Biochemist: The target is a bacterial cytidine deaminase: MSDSDIQTVSTEDAAQLLAAAESAANQAYAPYSKFRVGAAVLTEKGVFTGANIENASSNLGICAERVALSHARMHQVTKIIGIAVNCIDAPEVTDLQSGITMPCGGCRQWFVELAPEAWIITNGSQEVFRTQDLLPKPFVLKNSNDTP

The starting minibinder is: NEKEIEKLRIVILQHRAKQRYRRRVKNIKQDAEDNGESEAEAQRKIRKALRKYRRIARALKRLDAKVDAQ

Computed backbone of the complex, before any changes:
């Protein structure tokens, strides 16, 4: 399979990912915000999940998306096809208030690094995003192949 | 591609409706426990929530069929 092949998230996969993310959110550690978020990533090796882990020092917390990506990375996946984010404690908002359920800036940079071609969906938006939609001008470094 | 994206939007909406319904049922049961509400009254609220969910689910199924016909 070449790097130019585009993987799409089928409707069945999207439903599976949203459900997996919802289930994972129940394992969140969110005593400070009370907002439990789950994430699920679809890979060539299956689905990997994560949930947010808060810390009293808020800069030490880790988002559900990064837990899920770390989980998948530990299994040495080569391609992240799709990502679902599911906040089970979000207010009942049916509109485009993307801030409540959208990945934070740090997670968007992780998507660029680890899941550059992924579809991203959340339970709080009707939009289907691509990584470049979420972070069009990411921070980049040259990889080792560019240096002698 | 546009049809595929619209189908994915419908999946998201279907999931949201189901998730909202399950949460409402959980909240009805918790409120009844906390406030001593009768089981009959709690079940009445749950049936109302189920009817609302089913109405939304049917509308989304019709929309899905309409997108397939495009």
């Amino acid at each position: 399979m070449s790097d130019s092949d585009i993987q799409t998230v089928s409707t069945e996969d999207a439903a599976q990912l949203l459900a997996a993310a919802e289930s994972a959110a129940n394992q969140a550690y969110a005593p400070y915000s009370k907002f439990r978020v789950g994430a699920a990533v679809l890979t060539e090796k299956g689905v990997f999940t994560g949930a947010n882990i808060e810390n009293a020092s808020s800069n030490l917390g880790i988002c559900a998306e990064r837990v899920a990506l770390s989980h998948a990375r530990m299994h040495q996946v080569t391609k992240i096809i799709g990502i679902a984010v599911n906040c089970i404690d979000a207010p009942e908002v049916t509109d485009l208030q993307s801030g409540i359920t959208m990945p934070c800036g740090g997670c968007r940079q992780w998507f660029v690094e680890l899941a550059p071609e992924a579809w991203i969906i959340t339970n709080g938006s009707q939009e289907v995003f691509r990584t470049q939609d979420l972070l069009p001008k990411p921070f980049v470094l040259k990889n080792s192949n560019d240096t002698p | 591609n546009e049809k595929e994206i619209e189908k994915l939007r419908i999946v998201i909406l279907q999931h949201r409706a189901k998730q909202r319904y399950r949460r409402r049922v959980k909240n009805i049961k918790q409120d009844a426990e906390d406030n001593g509400e009768s089981e009959a009254e709690a079940q009445r609220k749950i049936r109302k929530a189920l009817r609302k969910y089913r109405r939304i689910a049917r509308a989304l199924k019709r929309l899905d069929a309409k997108v397939d016909a495009q």

How does it sit?

Structural biologist: Its first helix lies across the target's N-terminal helix and nearby strands and loops. Binder Leu8, Val11 and Ile12 supply nonpolar packing, while His15, Gln19 and several arginines make polar contacts. Every structure and outcome here comes from computational prediction, with nothing measured in an assay.

Biochemist: The first candidate is His15→Phe. The binder's histidine packs against target Leu18 and Glu22 and hydrogen-bonds to Glu22 and Asn86. Does predicted binding match, exceed or fall short of the parent sequence's?

Structural biologist: It falls far short, with no reliable pose. Phenylalanine keeps a ring but cannot make those hydrogen bonds, which probably leaves polar target groups unsatisfied.

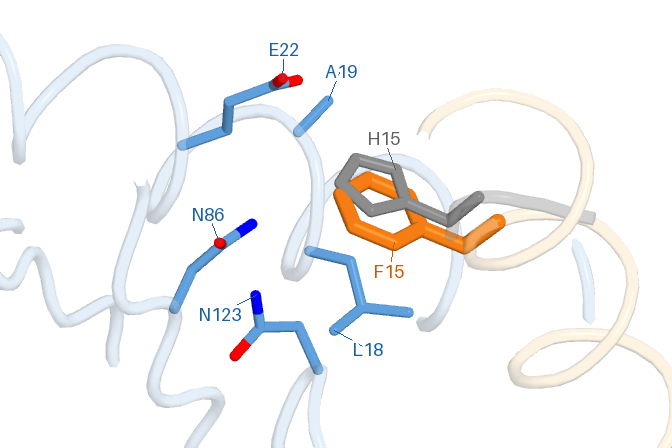
His15→Phe beside target Leu18, Glu22 and Asn86, with the old side chain gray, the new one orange and target residues blue. In every panel, a dashed line is a polar contact in that particular model; the discussion ignores those that don't recur across predictions.

Biochemist: Binder Arg20 forms a salt bridge with target Glu92. Following Arg20→Asn, how does the candidate compare?

Structural biologist: It is predicted to bind comparably, so the parent sequence stays. Asparagine still touches Glu92, while binder Gln19 trades its hydrogen bond to target Asn123 for one to the Cys87 backbone. The salt bridge seems dispensable.

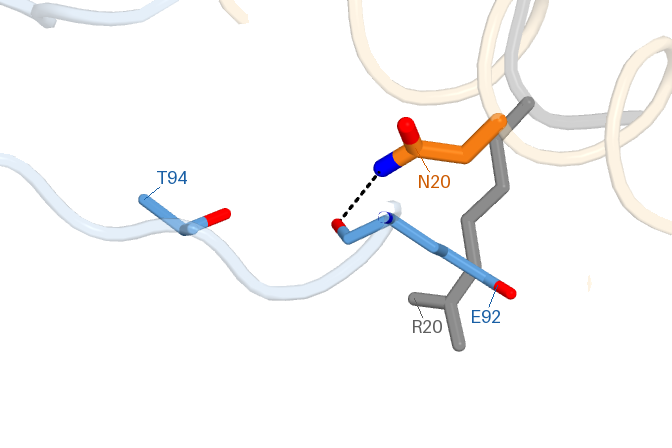
Arg20→Asn near target Glu92 and Thr94.

Biochemist: Next come Leu13→Phe, His15→Phe and Arg23→Trp. Leu13 rests on target Gln126, His15 meets target Leu18, Glu22 and Asn86, and Arg23 contacts target Asp89 and the Ile88 backbone. Does the binder become less sticky?

Structural biologist: Yes, it is predicted to be less sticky, and its placement is uncertain. The loss is smaller than with His15→Phe alone, but the other changes cannot be judged separately.

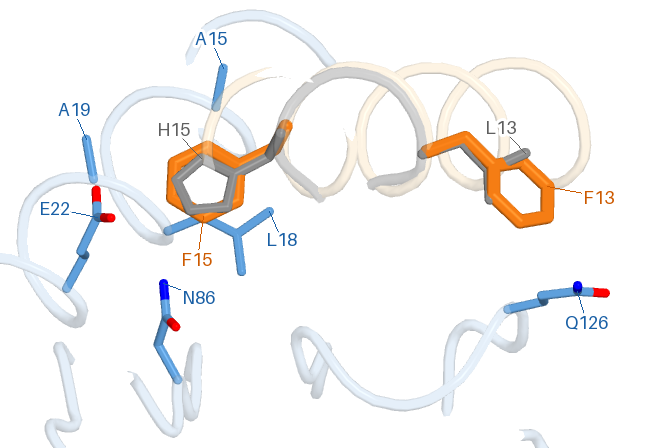
His15→Phe and Leu13→Phe with target Leu18, Glu22, Asn86 and Gln126.

Biochemist: Binder Ile12 packs against target Ile121. What's the likely effect of Ile12→Lys?

Structural biologist: A large predicted loss in binding, with no dependable pose. Putting a charge against that nonpolar surface is probably costly.

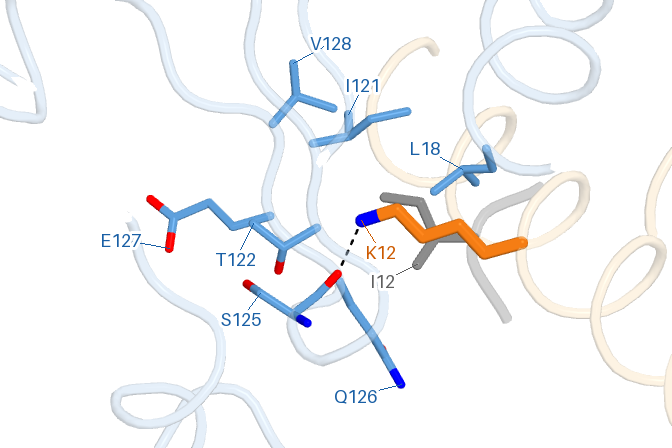
Ile12→Lys near target Leu18, Ile121 and Val128.

Biochemist: Binder Leu8 touches target Thr11 and Val128. Will the target be bound less tightly after Leu8→Val?

Structural biologist: No, more tightly in the prediction, and this becomes the parent sequence. Valine keeps those contacts and adds target Val9 and Ala14. Its shorter side chain may let the helices settle closer.

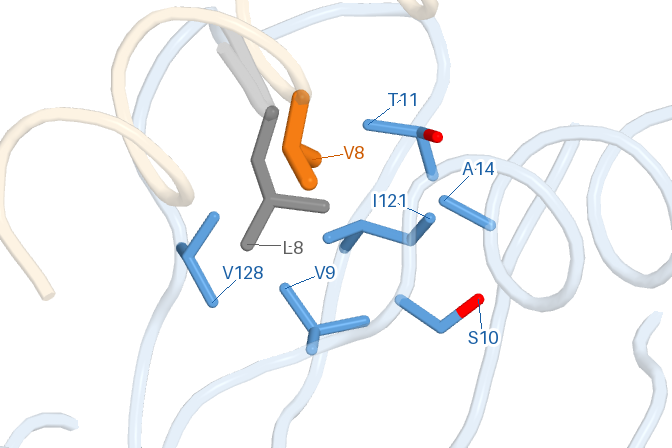
Leu8→Val among target Val9, Thr11, Ala14 and Val128.

Biochemist: Now Glu4→Arg, His15→Tyr and Arg16→Ile. Glu4 grazes target Val9. His15 packs against target Leu18 and Glu22 and bonds to Asn86, while Arg16 hydrogen-bonds to the backbone of target Val93 and Asn123. Does this match, exceed or fall short of the parent sequence?

Structural biologist: It exceeds it in predicted binding, and all three carry forward. Arg4 hydrogen-bonds to the target's Gln7 backbone, and Ile16 lies against Asn123. Tyr15 packs against target Leu18 and Ala19 and hydrogen-bonds to Glu22, Asn86 and the Leu18 backbone. Its hydroxyl plausibly supplies what phenylalanine lacked, though no single change can claim the gain.

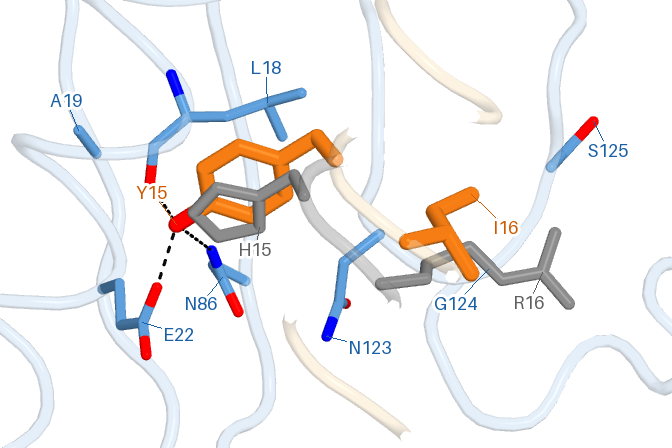
His15→Tyr and Arg16→Ile with target Leu18, Ala19, Glu22, Asn86 and Asn123.

Biochemist: Binder Val11 sits against target Thr11. How does binding compare following Val11→Asn?

Structural biologist: It is predicted to be worse. Asparagine still touches Thr11, so the contacts don't explain it, though a polar amide may pack less well there.

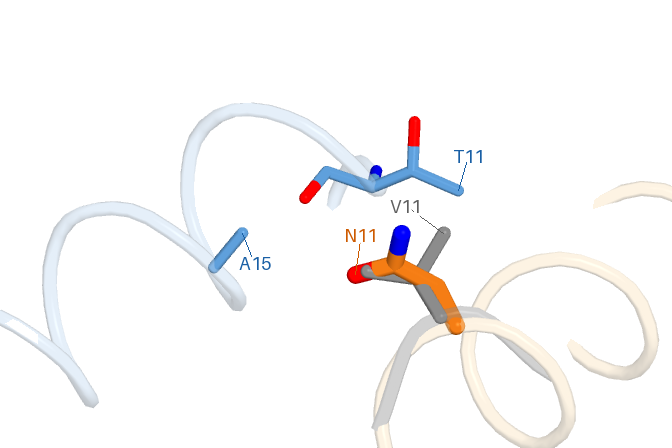
Val11→Asn near target Thr11 and Ala15.

Biochemist: Take Arg4→Ser, Gln19→Asn and Arg23→Glu. The arginines hydrogen-bond to the backbone of target Gln7 and Ala90, respectively, and Gln19 bonds to target Asn86 and Asn123. Is the binder less sticky?

Structural biologist: Yes, far less by prediction, with no convincing pose. Shorter side chains may miss their partners, and Glu23 adds negative charge near an acidic loop, but the effects are entangled.

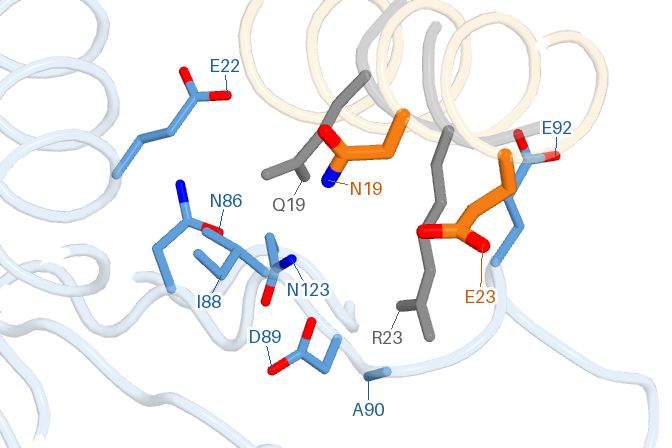
Gln19→Asn and Arg23→Glu near target Asn86, Asp89, Ala90 and Asn123.

Biochemist: Binder Val8 now contacts target Val9, Ser10 and Thr11. What's the likely effect of Val8→Leu?

Structural biologist: A predicted loss in binding. Leucine reaches target Val128 but gives up Ser10. Valine has now been preferred in two backgrounds, suggesting that space here is limited.

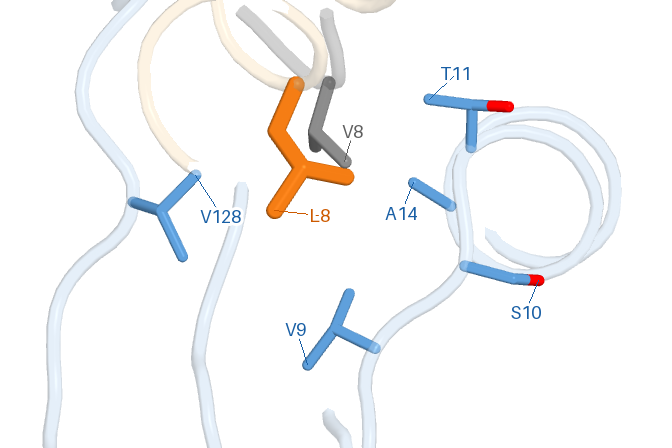
Val8→Leu among target Val9, Ser10, Thr11 and Val128.

Biochemist: Consider Asn1→Thr, Ile5→Met and Ile12→Pro. Asn1 brushes target Asp3 and Gln7, Ile5 touches target Ile6, and Ile12 nestles against target Leu18, Ile121 and Gln126. Will binding be less tight?

Structural biologist: Yes, much less tight in the model, with no trustworthy pose. Proline is a natural suspect because it disrupts helices, but it is not tested alone.

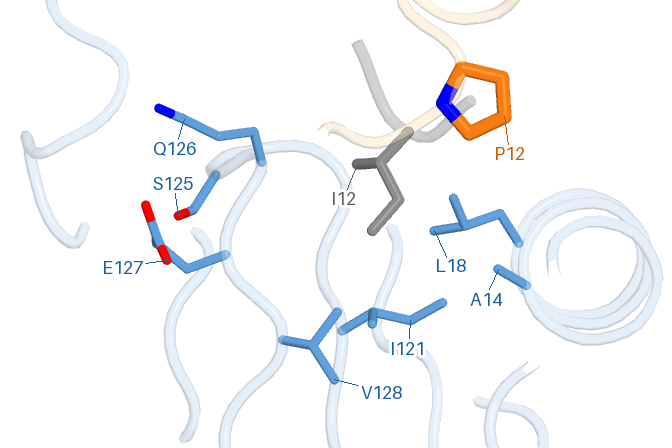
Ile12→Pro, laid onto the parent sequence's pose, near target Leu18, Ile121 and Gln126.

Biochemist: With those same target neighbours, does Ile12→Ala retain, exceed or fall short of the parent sequence's binding?

Structural biologist: It is predicted to fall far short, and no clear pose emerges. Alanine suits a helix but probably leaves this nonpolar site underfilled.

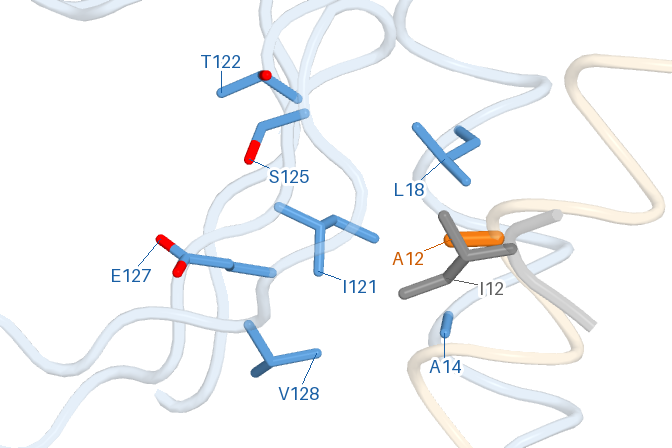
Ile12→Ala near target Leu18, Ile121 and Val128.

Biochemist: And following Ile12→Leu, at the same site, how does the binder compare?

Structural biologist: It is predicted to bind far worse. Leucine keeps target Leu18 and Ile121 but loses Gln126. Other contacts shift too: binder Arg9 loses its salt bridge to target Glu127, and binder Tyr15 leaves target Ala19. The two side chains are the same size, so isoleucine's branching likely matters.

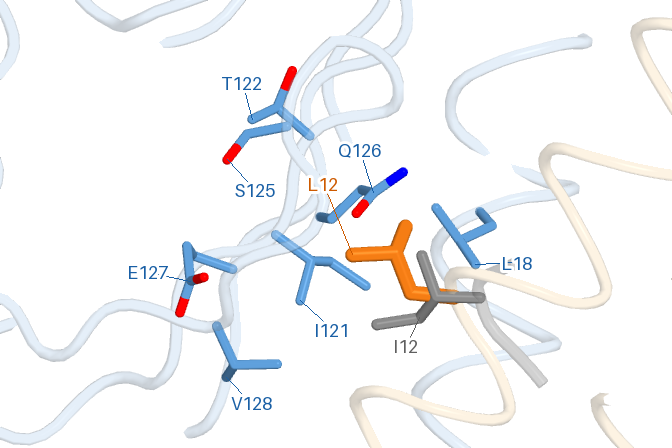
Ile12→Leu with target Leu18, Ile121, Gln126 and Glu127.

Biochemist: Next are Lys18→Asp, Arg23→Tyr and Glu33→Lys. Only Arg23 has a steady target contact, touching Ala90 and hydrogen-bonding to its backbone. Does the binder become less sticky?

Structural biologist: No, it is predicted to be stickier, and this becomes the parent sequence. Tyr23 packs against target Glu22 and Ile88 and hydrogen-bonds to Glu22. Asp18 and Lys33 make no lasting target contact, so tyrosine is the plausible contributor, though it is not isolated.

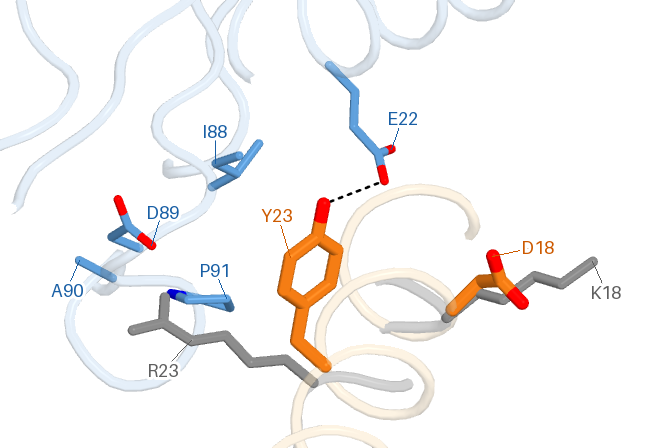
Arg23→Tyr and Lys18→Asp, with target Glu22, Ile88 and Ala90.

Biochemist: Binder Ile12 still meets target Leu18, Ile121 and Gln126. What's the likely effect of Ile12→Phe?

Structural biologist: A large predicted loss, without a credible pose. The ring is probably too bulky for a site that seems selective for shape.

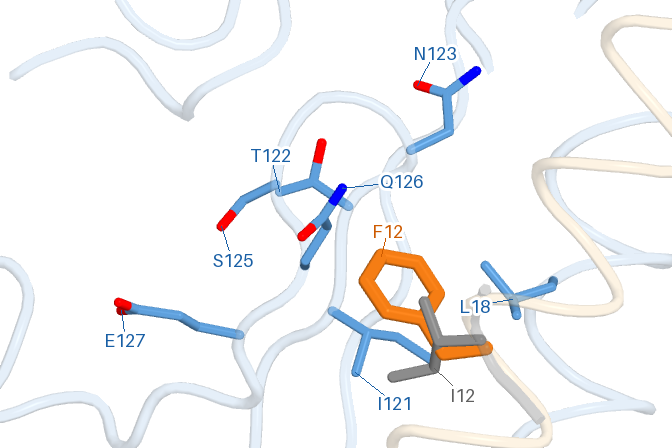
Ile12→Phe near target Leu18, Ile121 and Gln126.

Biochemist: Now Ile5→Met, Gln19→Val and Arg24→Asn. Ile5 touches target Ile6, Gln19 packs against target Glu22 and bonds to Asn86 and Asn123, and Arg24 skims target Glu92. Will the target be held less tightly?

Structural biologist: Yes, far less tightly by prediction, and the pose is unresolved. Valine cannot replace glutamine's hydrogen bonds, which may explain it, but the other changes could contribute.

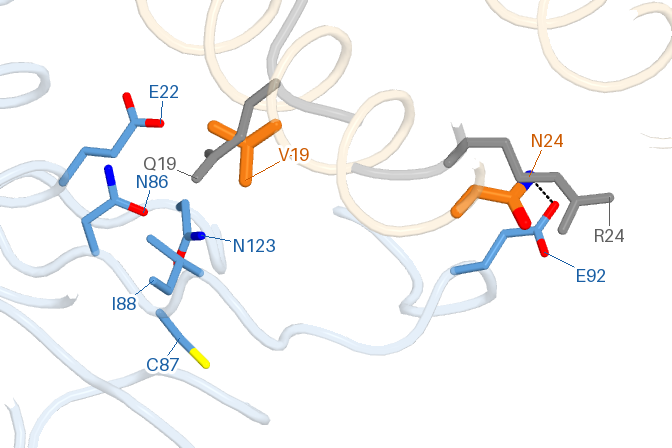
Gln19→Val and Arg24→Asn near target Glu22, Asn86, Glu92 and Asn123.

Biochemist: Take Arg9→His, Arg20→Tyr and Asn27→Thr. Arg9 lies against target Gln126 and pairs with Glu127, Arg20 only grazes target Glu92 and Thr94, and Asn27 has no steady partner. Does this match, exceed or fall short of the parent sequence?

Structural biologist: Predicted binding falls far short. His9 keeps target Gln126 but loses the salt bridge, and Tyr20 settles against target Glu92 and Val93. Binder Tyr15 loses its bond to target Asn86, and binder Tyr23 leaves target Glu22. Either the missing charge or the new bulk could be responsible.

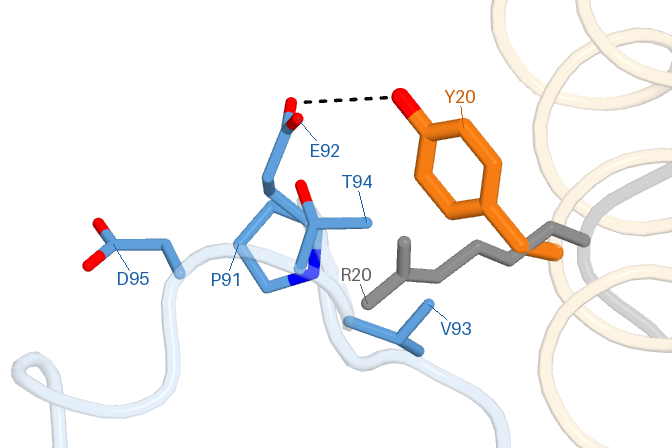
Arg20→Tyr near target Glu92, Val93 and Thr94.

Biochemist: Following Arg9→Leu alone, at that contact with target Gln126 and Glu127, how does the binder compare?

Structural biologist: It is predicted to bind far worse, with no reliable placement. Neither leucine nor histidine offers arginine's reach and steady positive charge, so the Glu127 salt bridge probably matters.

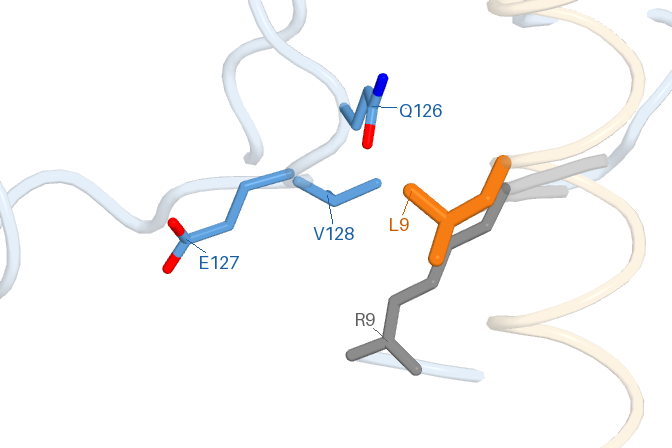
Arg9→Leu near target Gln126, Glu127 and Val128.

Biochemist: Which design is best overall?

Structural biologist: The one carrying Glu4→Arg, Leu8→Val, His15→Tyr, Arg16→Ile, Lys18→Asp, Arg23→Tyr and Glu33→Lys. Its modelled interface is confident, and its predicted binding is far better than the starting design's: NEKRIEKVRIVILQYIADQRYRYRVKNIKQDAKDNGESEAEAQRKIRKALRKYRRIARALKRLDAKVDAQ

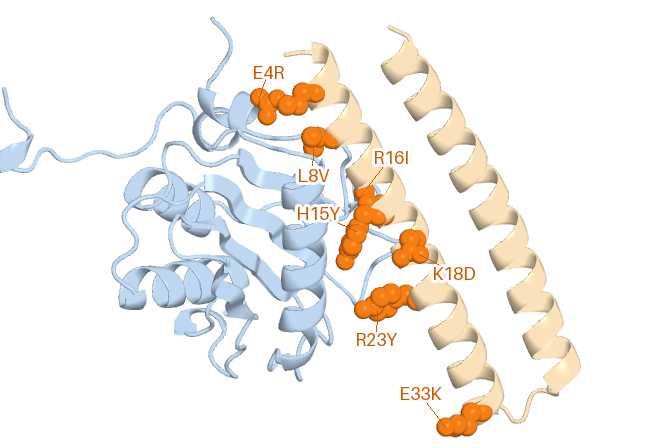
The final complex, with the target pale blue, the binder pale orange and side chains that differ from the start as orange spheres.

Biochemist: So what does this target want from a binder?

Structural biologist: The predictions favor a helix with closely fitted nonpolar side chains: valine at binder positions 8 and 11 against target Thr11 and its surroundings, and especially isoleucine at 12 against target Leu18 and Ile121. They also favor arginine at 9, paired with target Glu127.

Further along, they favor side chains that both pack and hydrogen-bond: binder Tyr15, Gln19 and Tyr23 around target Glu22, Asn86, Ile88 and Asn123. Those preferences, like Arg4 and Ile16, rest on combined changes and are less certain. Binder position 20 seems not to need its charge.

The predictions argue against leucine at 8 or 9, asparagine at 11, a ring without hydrogen-bonding ability at 15, and every replacement tried for Ile12, even leucine.